Target, a glyoxalase/fosfomycin resistance/dioxygenase domain-containing protein from Paenibacillaceae: MKRRKTKPQFVISRQSFFVSEHERTLRYYGNLGFSCDESFGFVHRDGFEIIIHETKNTSDIRPNYPSHGQDALDIFSMVNGVESLYEEFKSKGAEFRYQLRITEYGMKEFAIQDPDGYSIGFGESLND

Starting binder, an antibody Fv: VH: QVQLVQSGAEVKKPGASVKVSCKASGYTFTDYAISWVRQAPGQGLEWMGWIHPERGQTNYAQKLQGRVTMTTDTSTSTAYMELRSLRSDDTAVYYCARIKGSRSYRFDLWGRGTLVTVSS VL: DIQMTQSPSSVSASVGDRVTITCRASQGIDDKLAWYQQKPGKAPKLLIYAADSLQSGVPSRFSGSGSGTDFTLTISSLQPEDFATYYCQQSDSEPWTFGGGTKVEIK

Predicted starting complex, target first:
Amino acid sequence: MKRRKTKPQFVISRQSFFVSEHERTLRYYGNLGFSCDESFGFVHRDGFEIIIHETKNTSDIRPNYPSHGQDALDIFSMVNGVESLYEEFKSKGAEFRYQLRITEYGMKEFAIQDPDGYSIGFGESLND
Amino acid sequence: QVQLVQSGAEVKKPGASVKVSCKASGYTFTDYAISWVRQAPGQGLEWMGWIHPERGQTNYAQKLQGRVTMTTDTSTSTAYMELRSLRSDDTAVYYCARIKGSRSYRFDLWGRGTLVTVSS
Amino acid sequence: DIQMTQSPSSVSASVGDRVTITCRASQGIDDKLAWYQQKPGKAPKLLIYAADSLQSGVPSRFSGSGSGTDFTLTISSLQPEDFATYYCQQSDSEPWTFGGGTKVEIK
């Protein structure tokens, strides 16, 4: 009788960002309703998660916008209830890269920008 | 103010257990992990492990695995460290300390320490 | 485990002197090093983190440098209140380890 080995599975994927000021970044996301871990630099809400790393070296801070074009984002997260999320972030003082819009490929989406210039998009498919 | 307030000194016999408390005030307790660090008389500092209050996640120094338990009570903003099967070389001042970082970790806030003496 | 070796183990110096303390890691730890000051009967106090970042509220006469395996704490002009033991601490891998300490005594 052979023992089955544990089948490998992806459990979670996290984007890692270098930031200039640890507390400022965690305060920005915390004010938007993300859970923030000051000890290890995790920012999370539901299935969305990022890790921040403080750096004094500004060359470590490399947001895709604007260097990689006007459409560049550093993360894109699929969500349910994107209109409600947009209004929540707007009421909480988020800095928007672009406002809620409908795209030609059937997505309703918006993007925010954090204090170091990282852009995070949030979208919901209109295909239903 | 922002502080960690530890329980008082303890005297124990070999084989006993000790539980040291660490009450946080002036900051959001669930935003930070608490580490425990001990210092034997005249010696340097030894990291024991940490606990994060949000989900009770722990990581213990391998040397102490099986003898140490770290817990928290979020309703009182208090962390606890219990060390079992005490030996005379467990005599030390036990500190709680708050972990801060995002890649390079440091202890930015410390309790005053709790002397635990183990003698027969 | 990563061993942290501090030198010297003690130093006698006068007020106004420049004091240099070194810390060597047994393997590369990037910049993941902190420095603490401890006075007798007191808890350690964070001075420097990430090798060279000054903790808020710490006097600017304290500075740190180094990366990889070799690190230095410098007190540019020793003051009477700097009489203490100094420890380095690595956070590259668990167990997080401290150096053996450097006792600074005022001559």

The site centers on a target loop, Glu38, Ser39 and Phe40, flanked by the strand residues Cys36, Asp37 and Phe42. His22, on a helix, and the stretch from His53 to Lys56 also lie within reach of the antibody, which engages mostly through its heavy chain. Residues are numbered sequentially along each chain, with no antibody numbering scheme. Every structure and every change in binding described here is computed, not measured. Each variant is compared with the parent sequence, meaning the best design up to that point.

## Heavy-chain H52I+I99N+K100N

Heavy-chain His52 hydrogen-bonds to target Asp37 and rests against both it and Phe40. Heavy-chain Ile99 packs against target Ser39 and Phe40, with a backbone hydrogen bond to Ser39, and heavy-chain Lys100 forms a salt bridge with target Glu23. With H52I+I99N+K100N, the binder is predicted to bind far less avidly. No reliable pose emerges. Losing a hydrogen bond, a nonpolar surface and a charge at once may be too much, but no single substitution can be blamed.

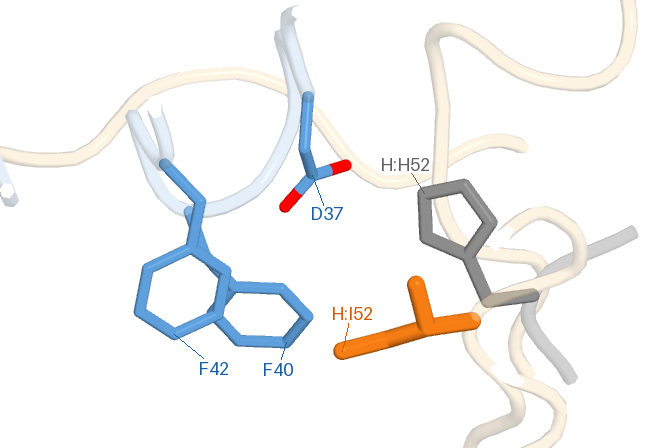
Heavy-chain H52I near target Asp37, Phe40 and Phe42, with the old side chain gray, the new one orange and target residues blue. Here and below, any dashes link polar atoms that lie close in one sampled model; the description keeps to bonds found in a majority of the models.

## Heavy-chain I99Y

Here only heavy-chain Ile99, the CDR-H3 residue against target Ser39 and Phe40, changes. Due to I99Y, the modelled interaction is undermined. The complex has no dependable pose. Tyrosine is longer than isoleucine and ends in a hydroxyl, so it plausibly crowds a space suited to a compact aliphatic group.

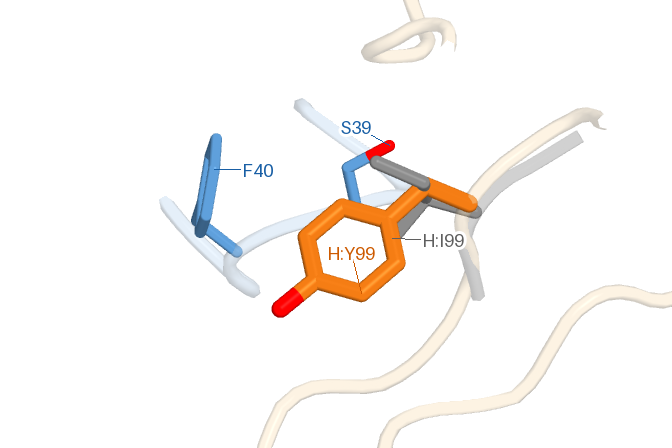
Heavy-chain I99Y beside target Ser39 and Phe40.

## Heavy-chain A33G

Heavy-chain Ala33, in CDR-H1, touches target Phe40 and hydrogen-bonds through its backbone to Ser39. If the binder undergoes A33G, the complex is expected to form about as readily, and the parent sequence stays. Glycine keeps the backbone bond but loses the Phe40 contact. Elsewhere, heavy-chain Arg55 reaches target Phe42 and heavy-chain Lys100 pairs with target Glu38, while heavy-chain Ser102 loses its hydrogen bond to target His22. The methyl group appears dispensable, or its loss is offset.

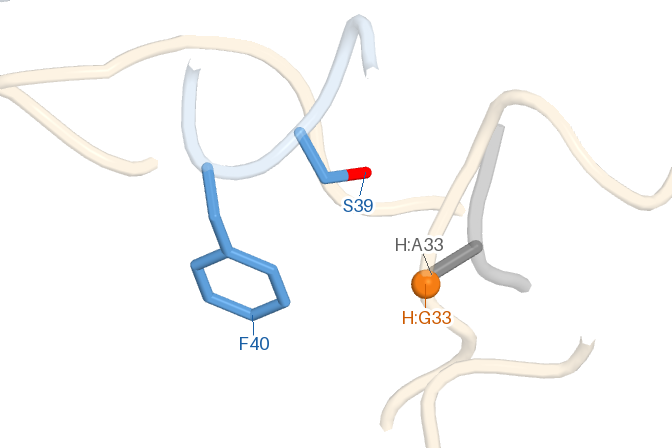
Heavy-chain A33G beside target Ser39 and Phe40.

## Heavy-chain Y105P

Heavy-chain Tyr105, in CDR-H3, lies against target Phe40. The binder is modified through Y105P, and its predicted affinity falls. It cannot be placed on the target with confidence. Proline removes the aromatic ring, but it also restricts the backbone and lacks an amide hydrogen, so it may distort the whole loop.

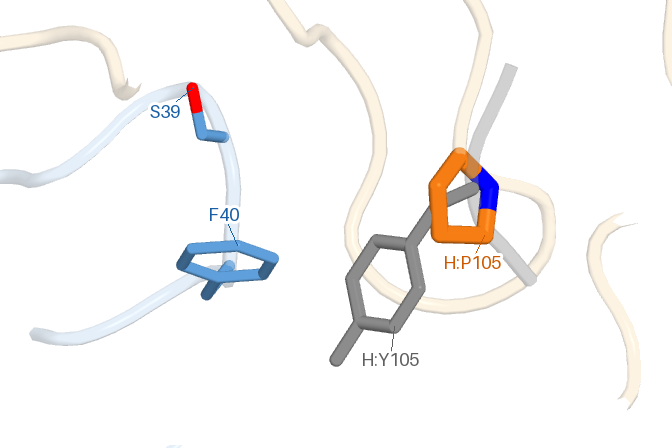
Heavy-chain Y105P beside target Ser39 and Phe40.

## Heavy-chain H52V

Heavy-chain His52, in CDR-H2, contacts target Phe40 and hydrogen-bonds to Asp37. With H52V, the computed affinity stays about where it was, and the substitution is not kept. Valine retains only the Phe40 contact. CDR-H3 rearranges its contacts: Lys100 trades packing on target Glu23 for a salt bridge with Glu38, Arg103 meets target Glu54 and Lys56, and Ser102 loses its hydrogen bonds to target His22 and His53. The bond to Asp37 therefore seems not to be essential.

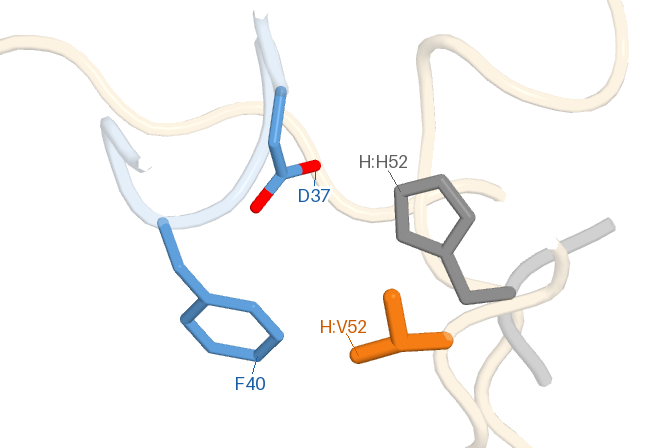
Heavy-chain H52V beside target Asp37 and Phe40.

## Heavy-chain R103Q

Heavy-chain Arg103 leans on target His53. With R103Q, the binder is expected to bind much as before, so arginine remains. Glutamine makes the same contact, which suggests that a fairly long polar side chain is enough and the positive charge adds little.

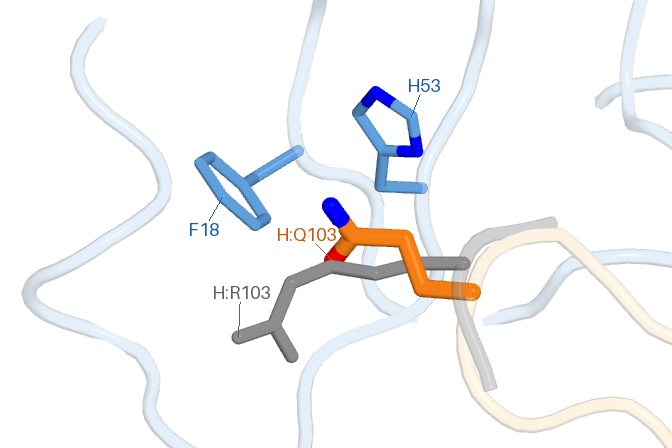
Heavy-chain R103Q with target Phe18 and His53.

## Heavy-chain D31M

Heavy-chain Asp31, in CDR-H1, meets the target only through a backbone-to-backbone hydrogen bond with Glu38. Due to D31M, the predicted interaction is reinforced, and this variant becomes the parent sequence.

Methionine keeps that bond and adds packing against target Cys36 and Glu38. Heavy-chain Lys100 gains a salt bridge with target Glu38 and heavy-chain Tyr105 reaches target Ser39, while heavy-chain Ser102 gives up contacts with target His22 and His53. A likely explanation is that a carboxylate next to an acidic patch gives way to a flexible, neutral side chain that can settle onto the surface.

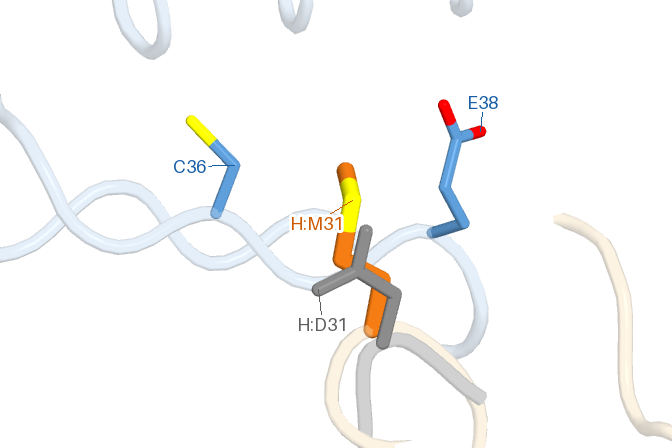
Heavy-chain D31M beside target Cys36 and Glu38.

## Heavy-chain M31Y

Heavy-chain Met31 now covers target Cys36 and Glu38. If the binder undergoes M31Y, the modelled complex forms less readily, so methionine stays. Tyrosine touches the same residues and keeps the backbone bond, though heavy-chain Tyr105 loses contact with target Ser39. These contacts hardly explain the decline. Perhaps a rigid ring fits this surface less well than a flexible chain.

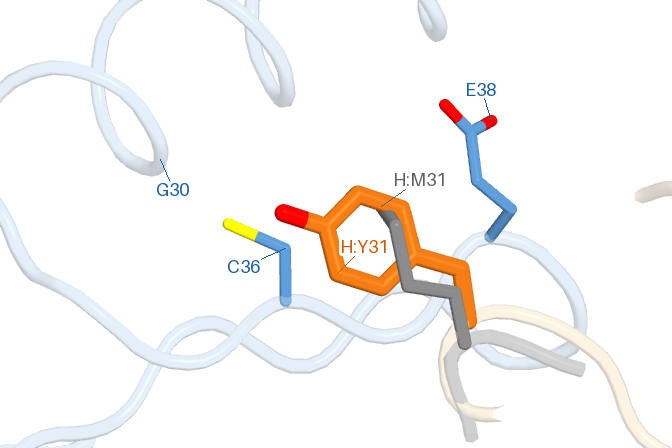
Heavy-chain M31Y with target Gly30, Cys36 and Glu38.

## Heavy-chain Y105S

In the parent sequence, heavy-chain Tyr105 packs against target Ser39 and Phe40. The binder is modified through Y105S, and its predicted affinity holds roughly steady, so the variant is set aside. Serine only grazes target Ser39, but heavy-chain Ser102 now touches target Phe40 and hydrogen-bonds to His22, which may compensate. Since the ring can go, the earlier result with proline more likely reflects backbone strain.

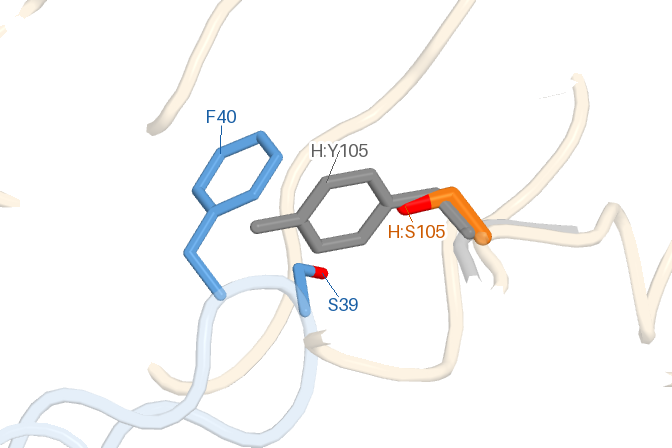
Heavy-chain Y105S beside target Ser39 and Phe40.

## Heavy-chain Y105R

The same heavy-chain tyrosine, against target Ser39 and Phe40, now becomes a long cationic residue. With Y105R, the computed affinity falls. Arginine packs against Phe40 and hydrogen-bonds to the backbone of Ser39, and heavy-chain Ser102 gains the same contacts as in the serine variant. However, heavy-chain Lys100 loses its salt bridge with target Glu38. That loss, or the cost of partly burying a charge beside Phe40, may outweigh the new bonds.

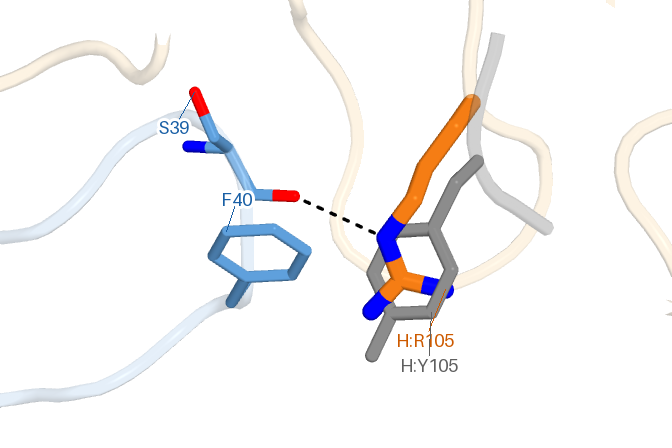
Heavy-chain Y105R beside target Ser39 and Phe40.

## Heavy-chain R106A

Heavy-chain Arg106, in CDR-H3, has no persistent contact with the target. With R106A, the binder is predicted to bind more avidly, and this variant becomes the parent sequence. Alanine makes no steady contact either, so the interface offers no direct explanation. Removing a bulky charge from a loop rich in basic residues might help it adopt its bound shape.

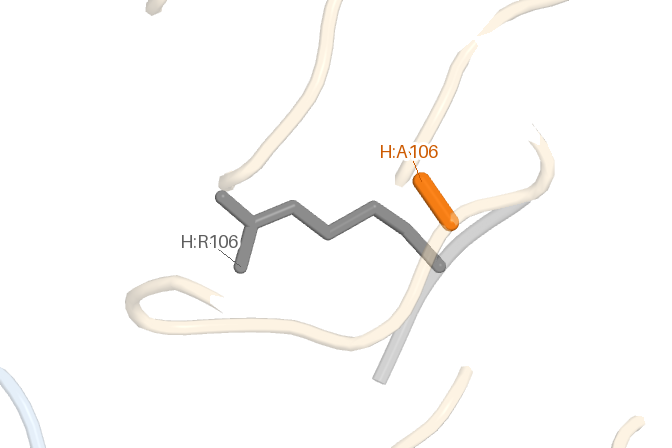
Heavy-chain R106A, with no target residue close enough to show.

## Light-chain W96Y

Light-chain Trp96, in CDR-L3, packs against target Phe40. Due to W96Y, the modelled interaction is essentially undisturbed, and tryptophan is retained. The smaller tyrosine only brushes Phe40. The heavy chain's packing around that ring may be enough to make up the difference.

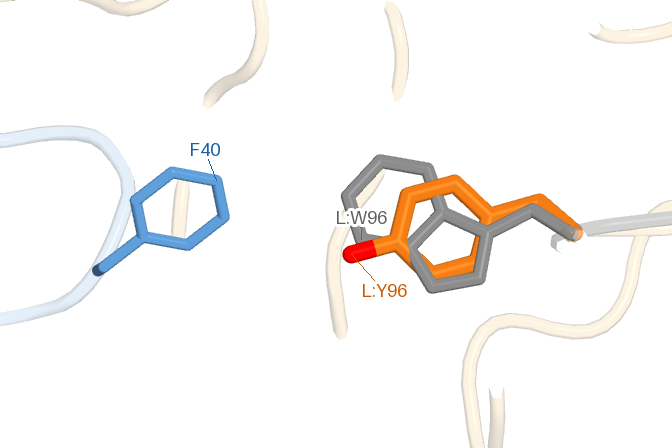
Light-chain W96Y beside target Phe40.

## Light-chain D92G

Light-chain Asp92, also in CDR-L3, makes no lasting contact with the target. If the binder undergoes D92G, the complex is expected to form about as readily, and the parent sequence stands. Glycine also stays clear of the target, so neither the charge nor the added flexibility seems to matter here.

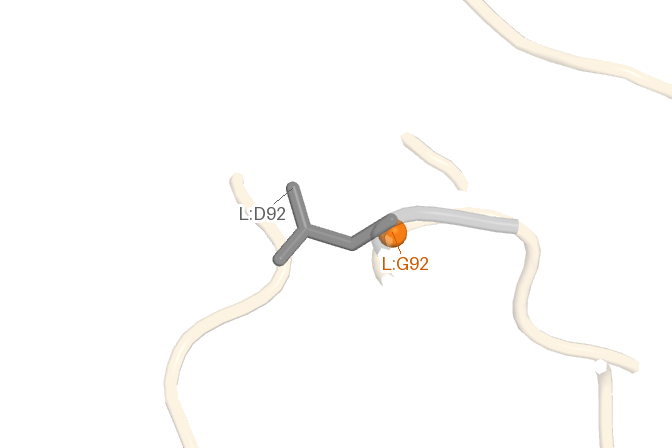
Light-chain D92G, with no target residue close enough to show.

## Heavy-chain E54G

Heavy-chain Glu54, in CDR-H2, hydrogen-bonds to target His44. The binder is modified through E54G, and its predicted affinity holds about steady, so the parent sequence is unchanged. Glycine loses that bond, while neighboring heavy-chain Arg55 settles against target Asp37 and Phe42. One contact appears to be traded for others of similar worth.

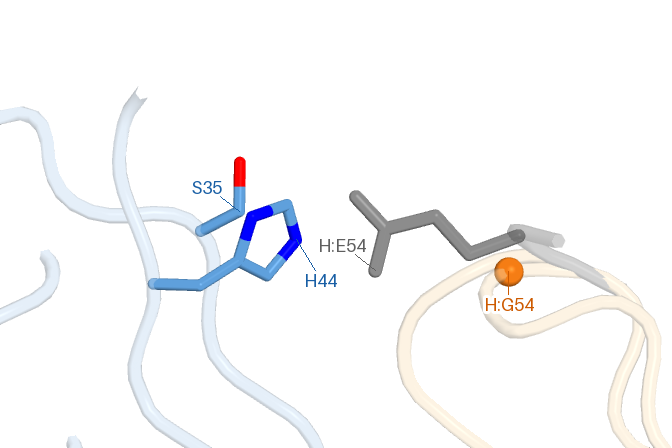
Heavy-chain E54G with target Ser35 and His44.

## Heavy-chain E54G+Y105V with light-chain S53G

Heavy-chain Glu54 bonds to target His44, heavy-chain Tyr105 packs against target Ser39 and Phe40, and light-chain Ser53 has no steady target contact. With E54G+Y105V+S53G, the computed affinity rises, and all three substitutions enter the parent sequence.

Valine keeps the Phe40 contact, and neither glycine engages the target. Heavy-chain Arg55 again packs against target Asp37 and Phe42, while heavy-chain Arg103 loses a salt bridge with target Glu54. A compact nonpolar residue may suit Phe40 well. Still, E54G alone is neutral and the other two are not tested separately, so the gain belongs to the combination.

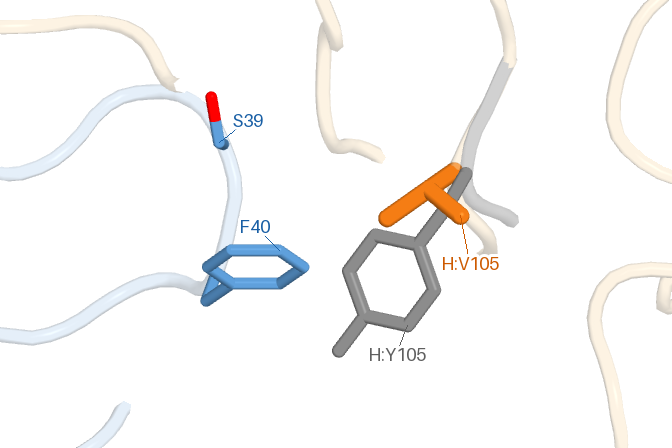
Heavy-chain Y105V beside target Ser39 and Phe40.

## Heavy-chain M31F+G101P+R103K

Heavy-chain Met31 packs against target Cys36 and Glu38, and both it and heavy-chain Gly101 form backbone-to-backbone hydrogen bonds with Glu38. Heavy-chain Arg103 lies against target Glu54 and the like-charged Lys56. With M31F+G101P+R103K, the binder is predicted to bind far less avidly. No trustworthy pose results. Proline could disrupt the backbone pairing at position 101, and phenylalanine may share tyrosine's difficulty at position 31, but the contributions cannot be separated.

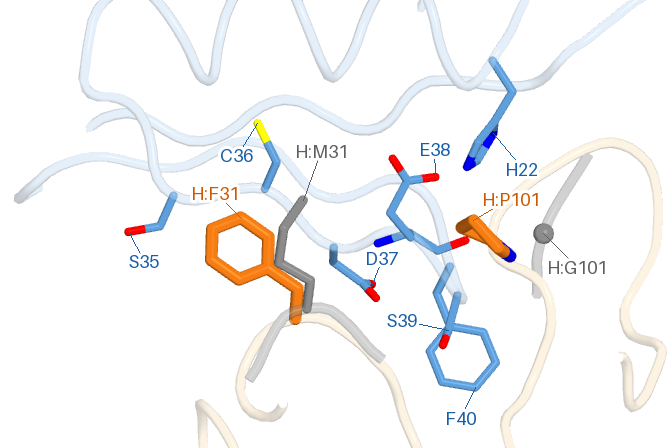
Heavy-chain M31F and G101P, laid onto the parent sequence's pose, near target His22 and the stretch from Ser35 to Phe40.

## What the target asks of a binder

The best design carries heavy-chain D31M+E54G+Y105V+R106A and light-chain S53G. It is predicted to bind far better than the starting antibody, with a confidently modelled interface.

Final sequence: VH: QVQLVQSGAEVKKPGASVKVSCKASGYTFTMYAISWVRQAPGQGLEWMGWIHPGRGQTNYAQKLQGRVTMTTDTSTSTAYMELRSLRSDDTAVYYCARIKGSRSVAFDLWGRGTLVTVSS VL: DIQMTQSPSSVSASVGDRVTITCRASQGIDDKLAWYQQKPGKAPKLLIYAADGLQSGVPSRFSGSGSGTDFTLTISSLQPEDFATYYCQQSDSEPWTFGGGTKVEIK

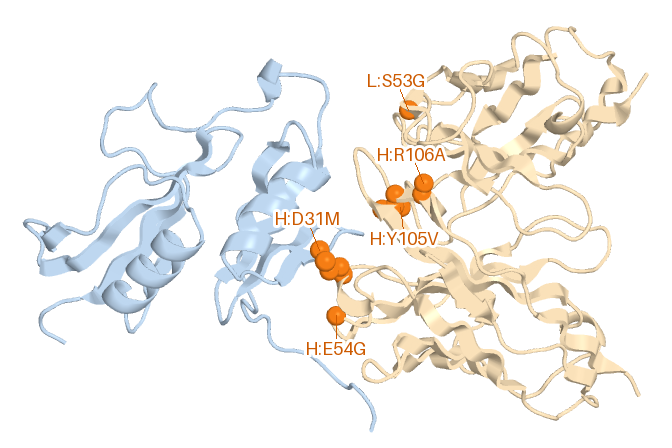
The whole final complex, with the target pale blue, the binder pale orange and side chains that differ from the start as orange spheres.

The predictions favor a binder that encloses target Phe40 and pairs its backbone with Glu38 and Ser39. Heavy-chain Ala33, Trp50, His52, Ile99 and Val105 surround Phe40, together with light-chain Trp96, while heavy-chain positions 31, 33, 99 and 101 supply the backbone hydrogen bonds. Around this core, heavy-chain Lys100 and Arg55 form salt bridges with target Glu38 and Glu49, and light-chain Asp52 forms one with target Lys56.

In the heavy chain, the predictions favor flexible, nonpolar methionine at 31, isoleucine over tyrosine at 99, an uncharged residue other than proline at 105, and alanine over arginine at 106. Heavy-chain positions 33, 52, 54 and 103 and light-chain positions 92 and 96 each tolerate the smaller residue tested alone there. The changes to avoid, as modelled, are tyrosine at heavy-chain 31 or 99, arginine or proline at 105, and probably any substitution that disturbs the CDR-H3 backbone where it meets the target loop.